# Side-chain substitutions in a minibinder against a Methanosarcina AMP-binding protein

The target, from an AMP-binding protein of Methanosarcina sp.: MIIDAYITEHARKTPHQTALEDGKNSISYSCLDEDINIIASSLTDFEHCRFAILAESGMHYIKILMAVYRSGNIAIPLPIELPGLSLERILDAACINNIIATKKQYLRFEDGFFERFGTVIVVSSDTSVKILRKEIKAETNTSEMRLVLYTSGT

The starting binder, 91 residues long: NREEIKVKLKYLPRDELMNLILDVFKDIYEVFLEYVKKNKNEEEKKKKEEKLEKLFKEASEFVKKFFKSGVSIAELLDFLQKFIKKFAEIV

Structure prediction before any mutation:
């Protein structure tokens, strides 16, 4: 991913140059690279796994998206305006077992919404990461979808 | 003062961020295509594959037009979420 290499290069060459800004807050290339690494470190045991992203638009969204790709995984961003039933439909079609949410979005949903996921990771506003549940199923995602189709027939 | 919609990526190269979004669309397309290919009804599978490919091409062209027109990266992220909904409606 070319943008990931761009961030890494500028974190080394121009670490104090502003990489992102959102009106009130700015972040340098070195801090952005570090924040992406903090989130990606929670994903080191996952490879080619699908991660739903439940995040508001903003700097955290970019950090989470880039961390999923830096760790060698696949991002499935969720439209957060949709009700939980509509989100469940997207999650079923994409065979999603893993989710990363901002704390703001995590607190918006009832606990029942998150019970479907084997892996739940929450990213706070200070970029601290809490792994609430962890289950690695890279090959199982395909098997789980096929199993669900057969068992719904019973 | 709407932080959820006003992220400005003033200093990141616009081309590389656009390419990230196109790569995300490609990954999403392949994920949903994999699901559709497991459908045992060959007529329904073929129709859904065609719809997914058409949507992927339309989404990719839309993102490229955004890049040429100079629109904000926050708008690109919003479109990413909307197109994921459309992919899911096909499957």
């Amino acid at each position: 991913m070319i943008i990931d290499a761009y961030i890494t290069e500028h974190a080394r060459k121009t670490p104090h140059q502003t990489a992102l800004e959102d009106g009130k807050n700015s972040i340098s290339y070195s801090c952005l690279d570090e924040d992406i690494n903090i989130i990606a470190s929670s994903l080191t045991d996952f490879e080619h796994c699908r991660f739903a992203i439940l995040a508001e638009s903003g700097m955290h969204y970019i950090k989470i998206l880039m961390a999923v790709y830096r760790s060698g995984n696949i991002a499935i961003p969720l439209p957060i305006e949709l009700p939980g039933l509509s989100l469940e439909r997207i999650l079923d079609a994409a065979c999603i077992n893993n989710i990363i949410a901002t704390k703001k979005q995590y607190l918006r949903f009832e606990d029942g919404f998150f019970e479907r996921f084997g892996t739940v990771i929450v990213v706070s506003s200070d970029t601290s990461v809490k792994i609430l549940r962890k289950e690695i199923k890279a090959e199982t995602n395909t098997s789980e979808m096929r199993l669900v189709l057969y068992t719904s027939g019973t | 003062n709407r932080e959820e919609i006003k992220v400005k990526l003033k200093y990141l190269p616009r081309d590389e961020l656009m390419n990230l979004i196109l790569d995300v669309f490609k990954d999403i397309y392949e994920v949903f295509l994999e699901y559709v290919k497991k459908n045992k009804n060959e007529e329904e599978k073929k129709k859904k594959e065609e719809k997914l490919e058409k949507l992927f091409k339309e989404a990719s062209e839309f993102v490229k037009k955004f890049f040429k027109s100079g629109v904000s990266i926050a708008e690109l992220l919003d479109f990413l979420q909307k197109f994921i909904k459309k992919f899911a409606e096909i499957v």

The binder's N-terminal loop lies along target residues 18 to 21. Its first helix runs from target Ile3 past Tyr69 and Pro77 to Arg50 and Ala94, while its third helix covers target Tyr61, Ile62 and the stretch from Pro77 to Leu82.

Structures and binding outcomes alike are in silico predictions, not measurements. Each candidate is built on the best design so far, called the reference, and compared with it.

## Lysine in place of Val24

Binder Val24, in the first helix, rests against target Tyr69 and Pro77. Following its replacement with lysine, the target is predicted to be bound far worse than by the reference.

The model finds no reliable placement for this candidate, so its contacts are unknown. A long, charged side chain probably suits this largely nonpolar patch poorly.

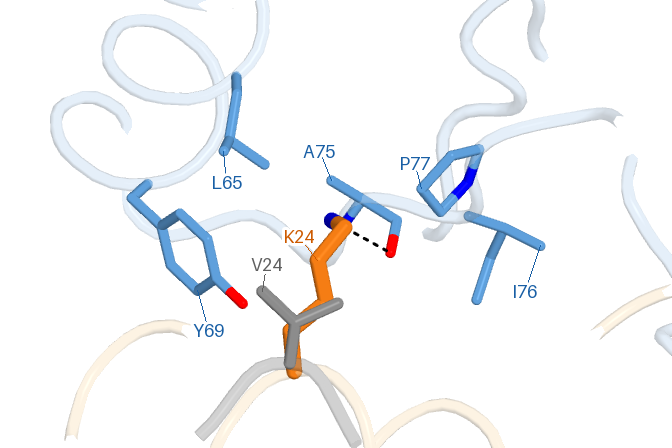
Lysine (orange) in place of binder Val24 (gray), with target residues including Leu65, Tyr69 and Pro77 in blue. The close-ups each come from a single predicted structure, whose polar contacts are dashed; only those that persist from model to model count as bonds in the text.

## Glutamine in place of Ile84

Binder Ile84 meets target Pro77 from the third helix. For glutamine here, the computed call is worse binding.

The glutamine touches target Pro77 and Pro79 and hydrogen-bonds to Tyr61. That bond may not repay the cost of stripping water from an amide beside two proline rings.

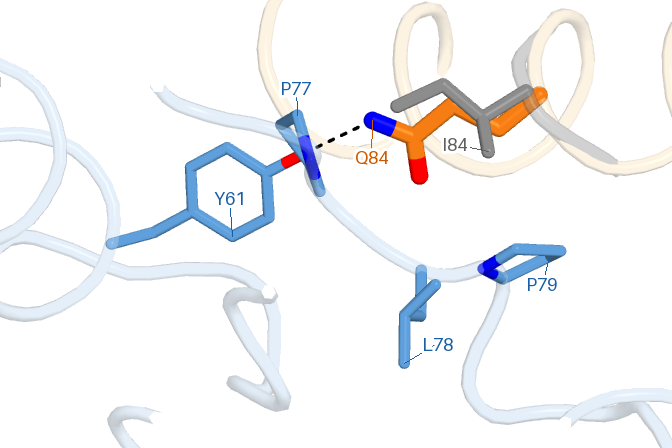
Glutamine in place of binder Ile84, with the old binder laid onto the new pose near target Tyr61, Pro77 and Pro79.

## Histidine in place of Ile84

The same isoleucine, against target Pro77, now gives way to an imidazole ring. When histidine is introduced into the reference, predicted binding is greatly weakened.

No dependable pose emerges. Taken with glutamine, this suggests that the position dislikes polarity, added bulk or both.

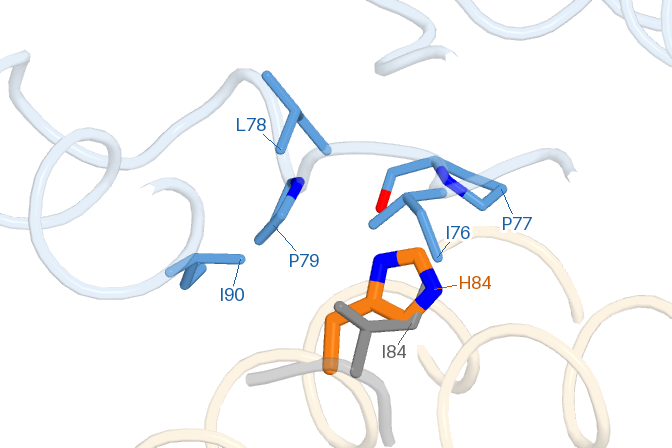
Histidine in place of binder Ile84, laid onto the earlier pose beside target Pro77, Pro79 and Ile90.

## Serine in place of Lys10

Lys10, in the binder's loop, lies against target Glu21 and forms a salt bridge with it. Serine here is expected to raise affinity substantially, and this candidate becomes the reference.

The serine makes no lasting target contact, but binder Tyr11 now reaches target Glu21, and binder Leu12 reaches target Ile3. A shorter side chain may let the loop settle in a way worth more than an exposed salt bridge.

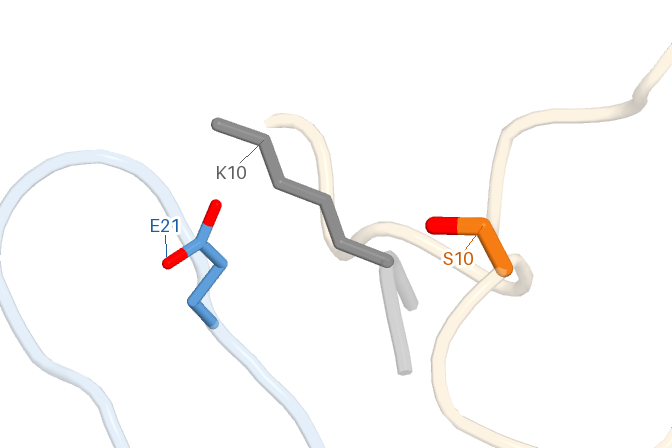
Serine in place of binder Lys10, beside target Glu21.

## Isoleucine in place of Glu30

Binder Glu30, in the first helix, has no consistent partner on the target. With isoleucine there, the target is predicted to be bound about as well as before, so the reference stays.

The isoleucine picks up target Leu149, a hydrophobic contact that may be too peripheral to matter.

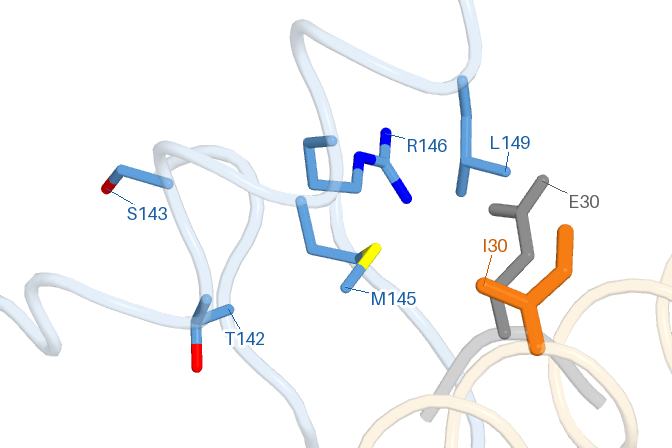
Isoleucine in place of binder Glu30, near target Met145, Arg146 and Leu149.

## Lysine in place of Leu20, glutamine in place of Leu77

Binder Leu20 sits against target Met1, Ile3 and Met66, and binder Leu77 against target Tyr61 and Ile62. For lysine and glutamine respectively, the modelled verdict is far worse binding.

The lysine touches target Ile2 instead. The glutamine contacts target Ser57 and Tyr61, hydrogen-bonding to Ser57 and the backbone of residues 55 to 57. The binder shifts, and its Tyr11 and Leu12 lose contacts. Lost hydrophobic packing probably outweighs the new bonds, though neither substitution can be blamed alone.

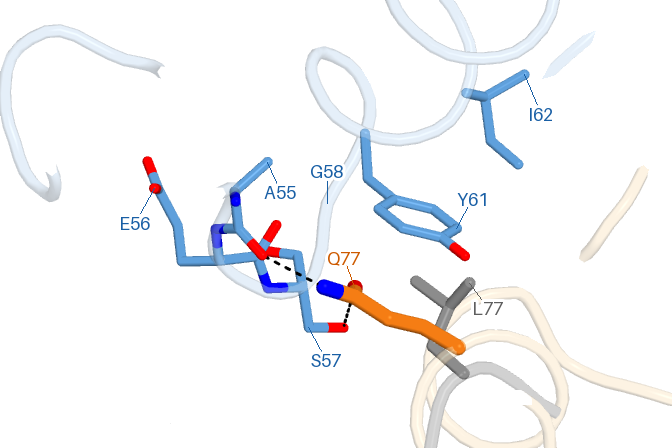
Glutamine in place of binder Leu77, with target Ala55 to Gly58, Tyr61 and Ile62.

## Asparagine in place of Ile28

Binder Ile28, in the first helix, only grazes target Ala75, Ile76 and Pro77. When asparagine is introduced, computed binding is essentially unchanged, and the reference is kept.

The asparagine hydrogen-bonds to the backbone of target Ala75 and leans on Ile76. That bond plausibly just offsets the cost of partly burying an amide.

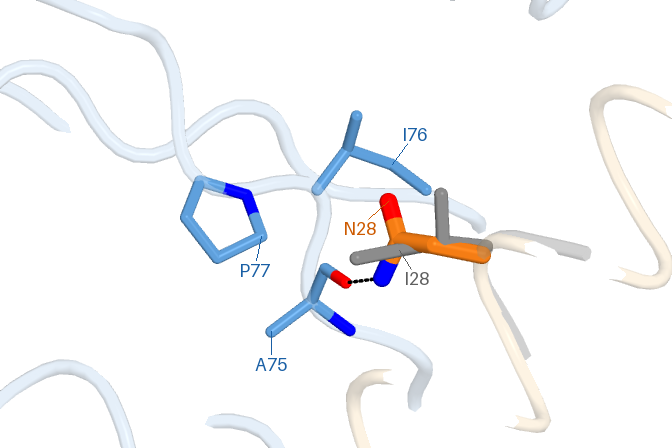
Asparagine in place of binder Ile28, alongside target Ala75, Ile76 and Pro77.

## Tyrosine in place of Val31, glutamine in place of Ala74

Binder Val31, in the first helix, nestles among target Arg50, Ile76 and Ala94, while binder Ala74, in the third, skims target Ser57. Tyrosine and glutamine at these positions are expected to lower affinity sharply.

The modelled pose is too uncertain to read. Tyrosine may overfill the valine's space, but the glutamine could also be responsible.

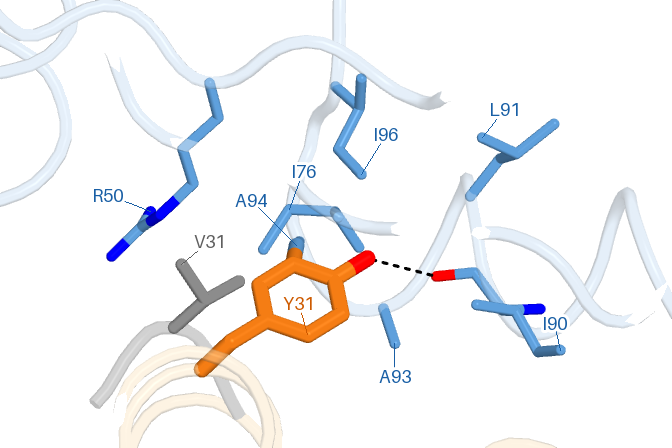
Tyrosine in place of binder Val31, among target residues including Arg50, Ile76 and Ala94.

## Proline in place of Val31

This candidate changes only the valine contacting target Arg50, Ile76 and Ala94. Following the switch to proline, the target is predicted to be bound worse than by the reference.

Proline keeps target Arg50 and Ala94 but loses Ile76. Lacking a backbone amide hydrogen, it may also strain the helix.

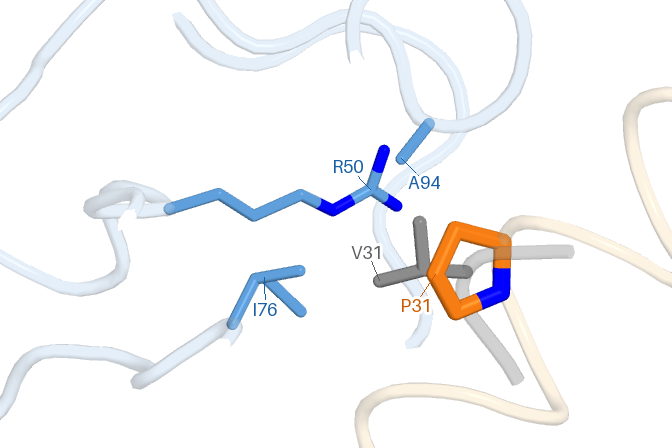
Proline in place of binder Val31, with target Arg50, Ile76 and Ala94.

## Tryptophan in place of Lys8

Lys8, in the binder's loop, lies against target Glu21, and their backbones share a hydrogen bond. For tryptophan here, the predicted call is worse binding.

The tryptophan hardly reaches target Glu21, and the backbone bond disappears. Binder Tyr11 also loses that glutamate, although binder Gln81 gains target Tyr61. The bulky ring likely disturbs the loop's pairing with the target strand.

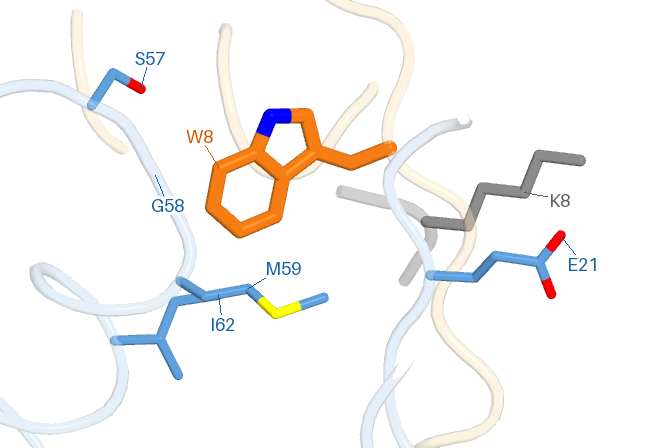
Tryptophan in place of binder Lys8, near target Glu21, Met59 and Ile62.

## Threonine in place of Glu4, serine in place of Asp27

Binder Glu4, in the loop, has no regular target contact, whereas Asp27, in the first helix, hydrogen-bonds to target Tyr69 and touches Ile74. When threonine and serine replace them, modelled binding is weakened.

The threonine remains unengaged, while the serine merely brushes target Tyr69, Ile74 and Ala75. The missing hydrogen bond is a reasonable suspect, but the pair does not isolate it.

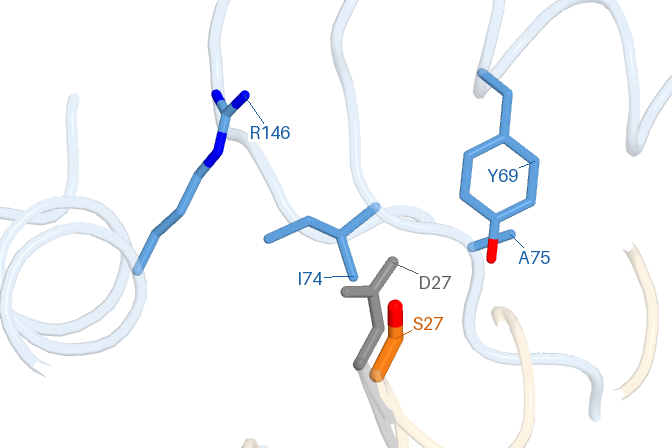
Serine in place of binder Asp27, near target Tyr69, Ile74 and Ala75.

## Asparagine in place of Asp27, methionine in place of Ile28

Binder Asp27 bonds to target Tyr69, and its neighbor Ile28 lightly touches target residues 75 to 77. Asparagine and methionine together are expected to lower affinity.

The asparagine bonds to the backbone of target Ala75 instead, and the methionine lies on target Ile76 and Pro77. The pose moves: binder Asp23 takes over the bond to target Tyr69, while binder Leu20, Val24 and Val31 lose target Ile3, Tyr69 and Arg50 respectively. The local gains seem to cost packing along the helix.

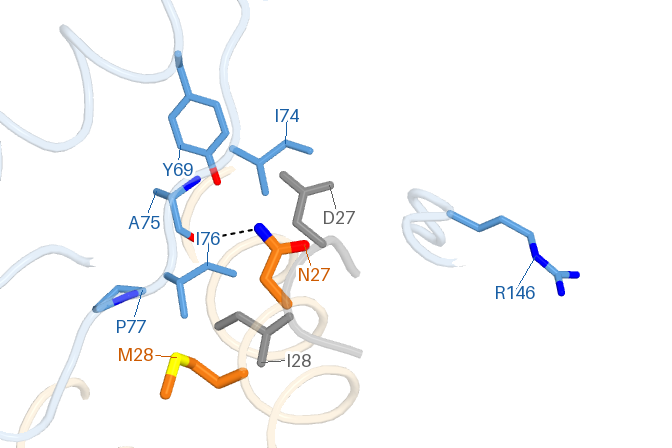
Asparagine and methionine in place of binder Asp27 and Ile28, near target Tyr69 and Ile74 to Pro77.

## Phenylalanine in place of Leu12, glutamine in place of Glu30

Leu12, in the binder's loop, contacts target Ile3, Leu20 and Tyr29, while binder Glu30 has no stable partner. Following both substitutions, the target is predicted to be bound far worse.

Phenylalanine keeps those contacts and adds target Ile7 and Ala19, and glutamine adds none, so the contacts do not explain the drop. Since position 30 tolerates isoleucine, crowding by the ring is plausible but unproven.

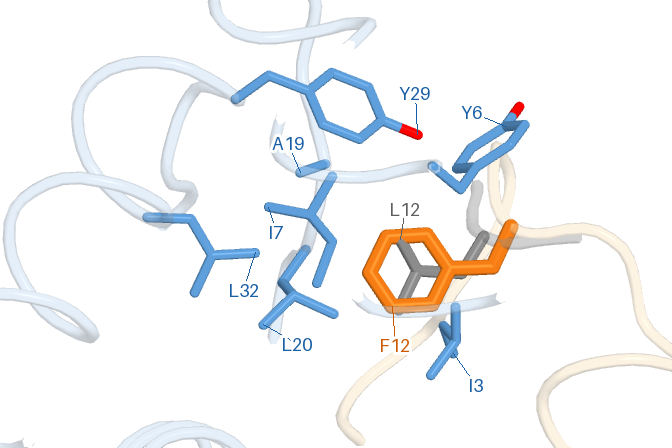
Phenylalanine in place of binder Leu12, among target residues including Ile3, Ile7, Leu20 and Tyr29.

## Valine in place of Ile84

In the current reference, binder Ile84 touches target Pro77, Pro79 and Ile90. For valine, the computed call is better binding, and this candidate becomes the reference.

Valine keeps both prolines and gives up target Ile90, while binder Pro13 gains target Ile3. A compact, nonpolar side chain may seat the helix more comfortably, which also fits the glutamine and histidine results.

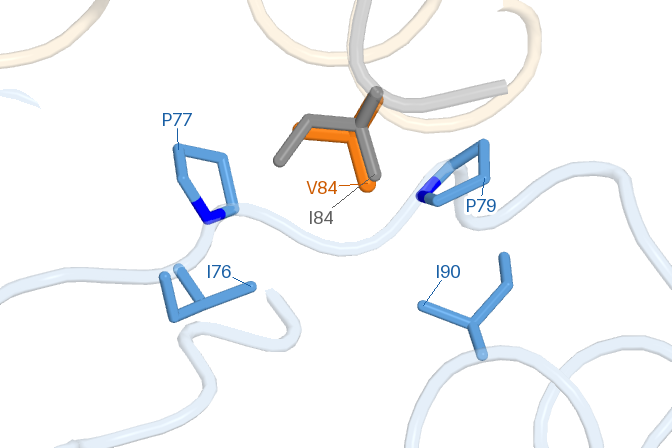
Valine in place of binder Ile84, with target Ile76, Pro77, Pro79 and Ile90.

## Proline in place of Ile5, glutamine in place of Asp23

Neither Ile5, in the binder's loop, nor Asp23, in its first helix, holds a persistent target contact. When proline and glutamine are introduced, predicted binding is improved, and both are kept.

The proline rests on target Asp22, the glutamine just reaches target Tyr69, and binder Leu12 gains target Ala19. Proline may stiffen the loop in a useful shape, but the credit belongs to the pair.

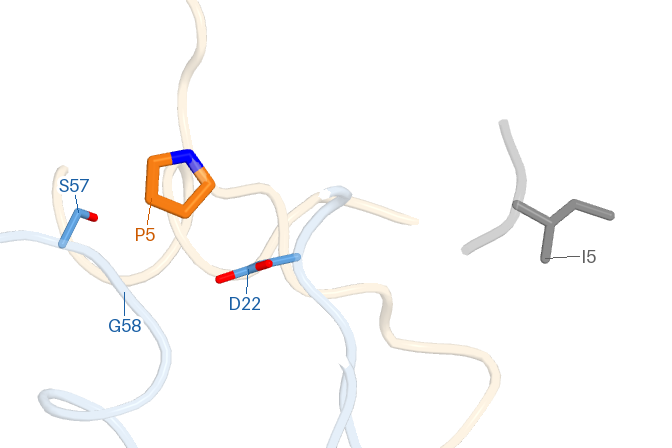
Proline in place of binder Ile5, with the old binder laid onto the new pose near target Asp22, Ser57 and Gly58.

## The resulting design

The best design overall: NREEPKVKLSYLPRDELMNLILQVFKDIYEVFLEYVKKNKNEEEKKKKEEKLEKLFKEASEFVKKFFKSGVSIAELLDFLQKFVKKFAEIV

It carries proline in place of Ile5, serine in place of Lys10, glutamine in place of Asp23 and valine in place of Ile84. It is predicted to bind far better than the start, with a confidently modelled interface.

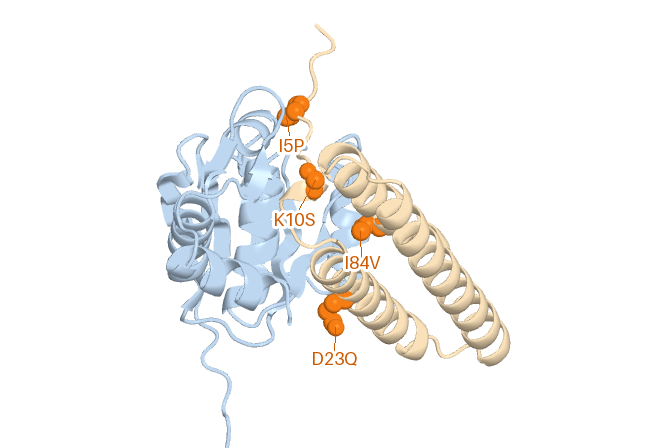
The final complex, with the target pale blue, the binder pale orange and the substituted side chains as orange spheres.

## What this target wants from a binder

The predictions favor modestly sized nonpolar side chains on the binder's helices: Val24 against target Tyr69 and Pro77, Val31 against target Arg50, Ile76 and Ala94, and Val84 against target Pro77 and Pro79. Paired substitutions also support keeping binder Leu20 and Leu77, along with Asp27 for its hydrogen bond to target Tyr69. Binder positions 28 and 30 appear more forgiving.

In the binder's loop, they favor backbone pairing with target Glu21 and Asp22, lysine at 8, a small serine at 10 and probably leucine at 12. Proline at 5 is favored together with glutamine at helix position 23.

They disfavor lysine at binder position 24, larger polar residues at 84, proline at 31 and tryptophan at 8, and less certainly aromatic rings at 12 and 31. An extra contact or hydrogen bond does not by itself improve predicted binding, so check what each substitution does to the rest of the interface.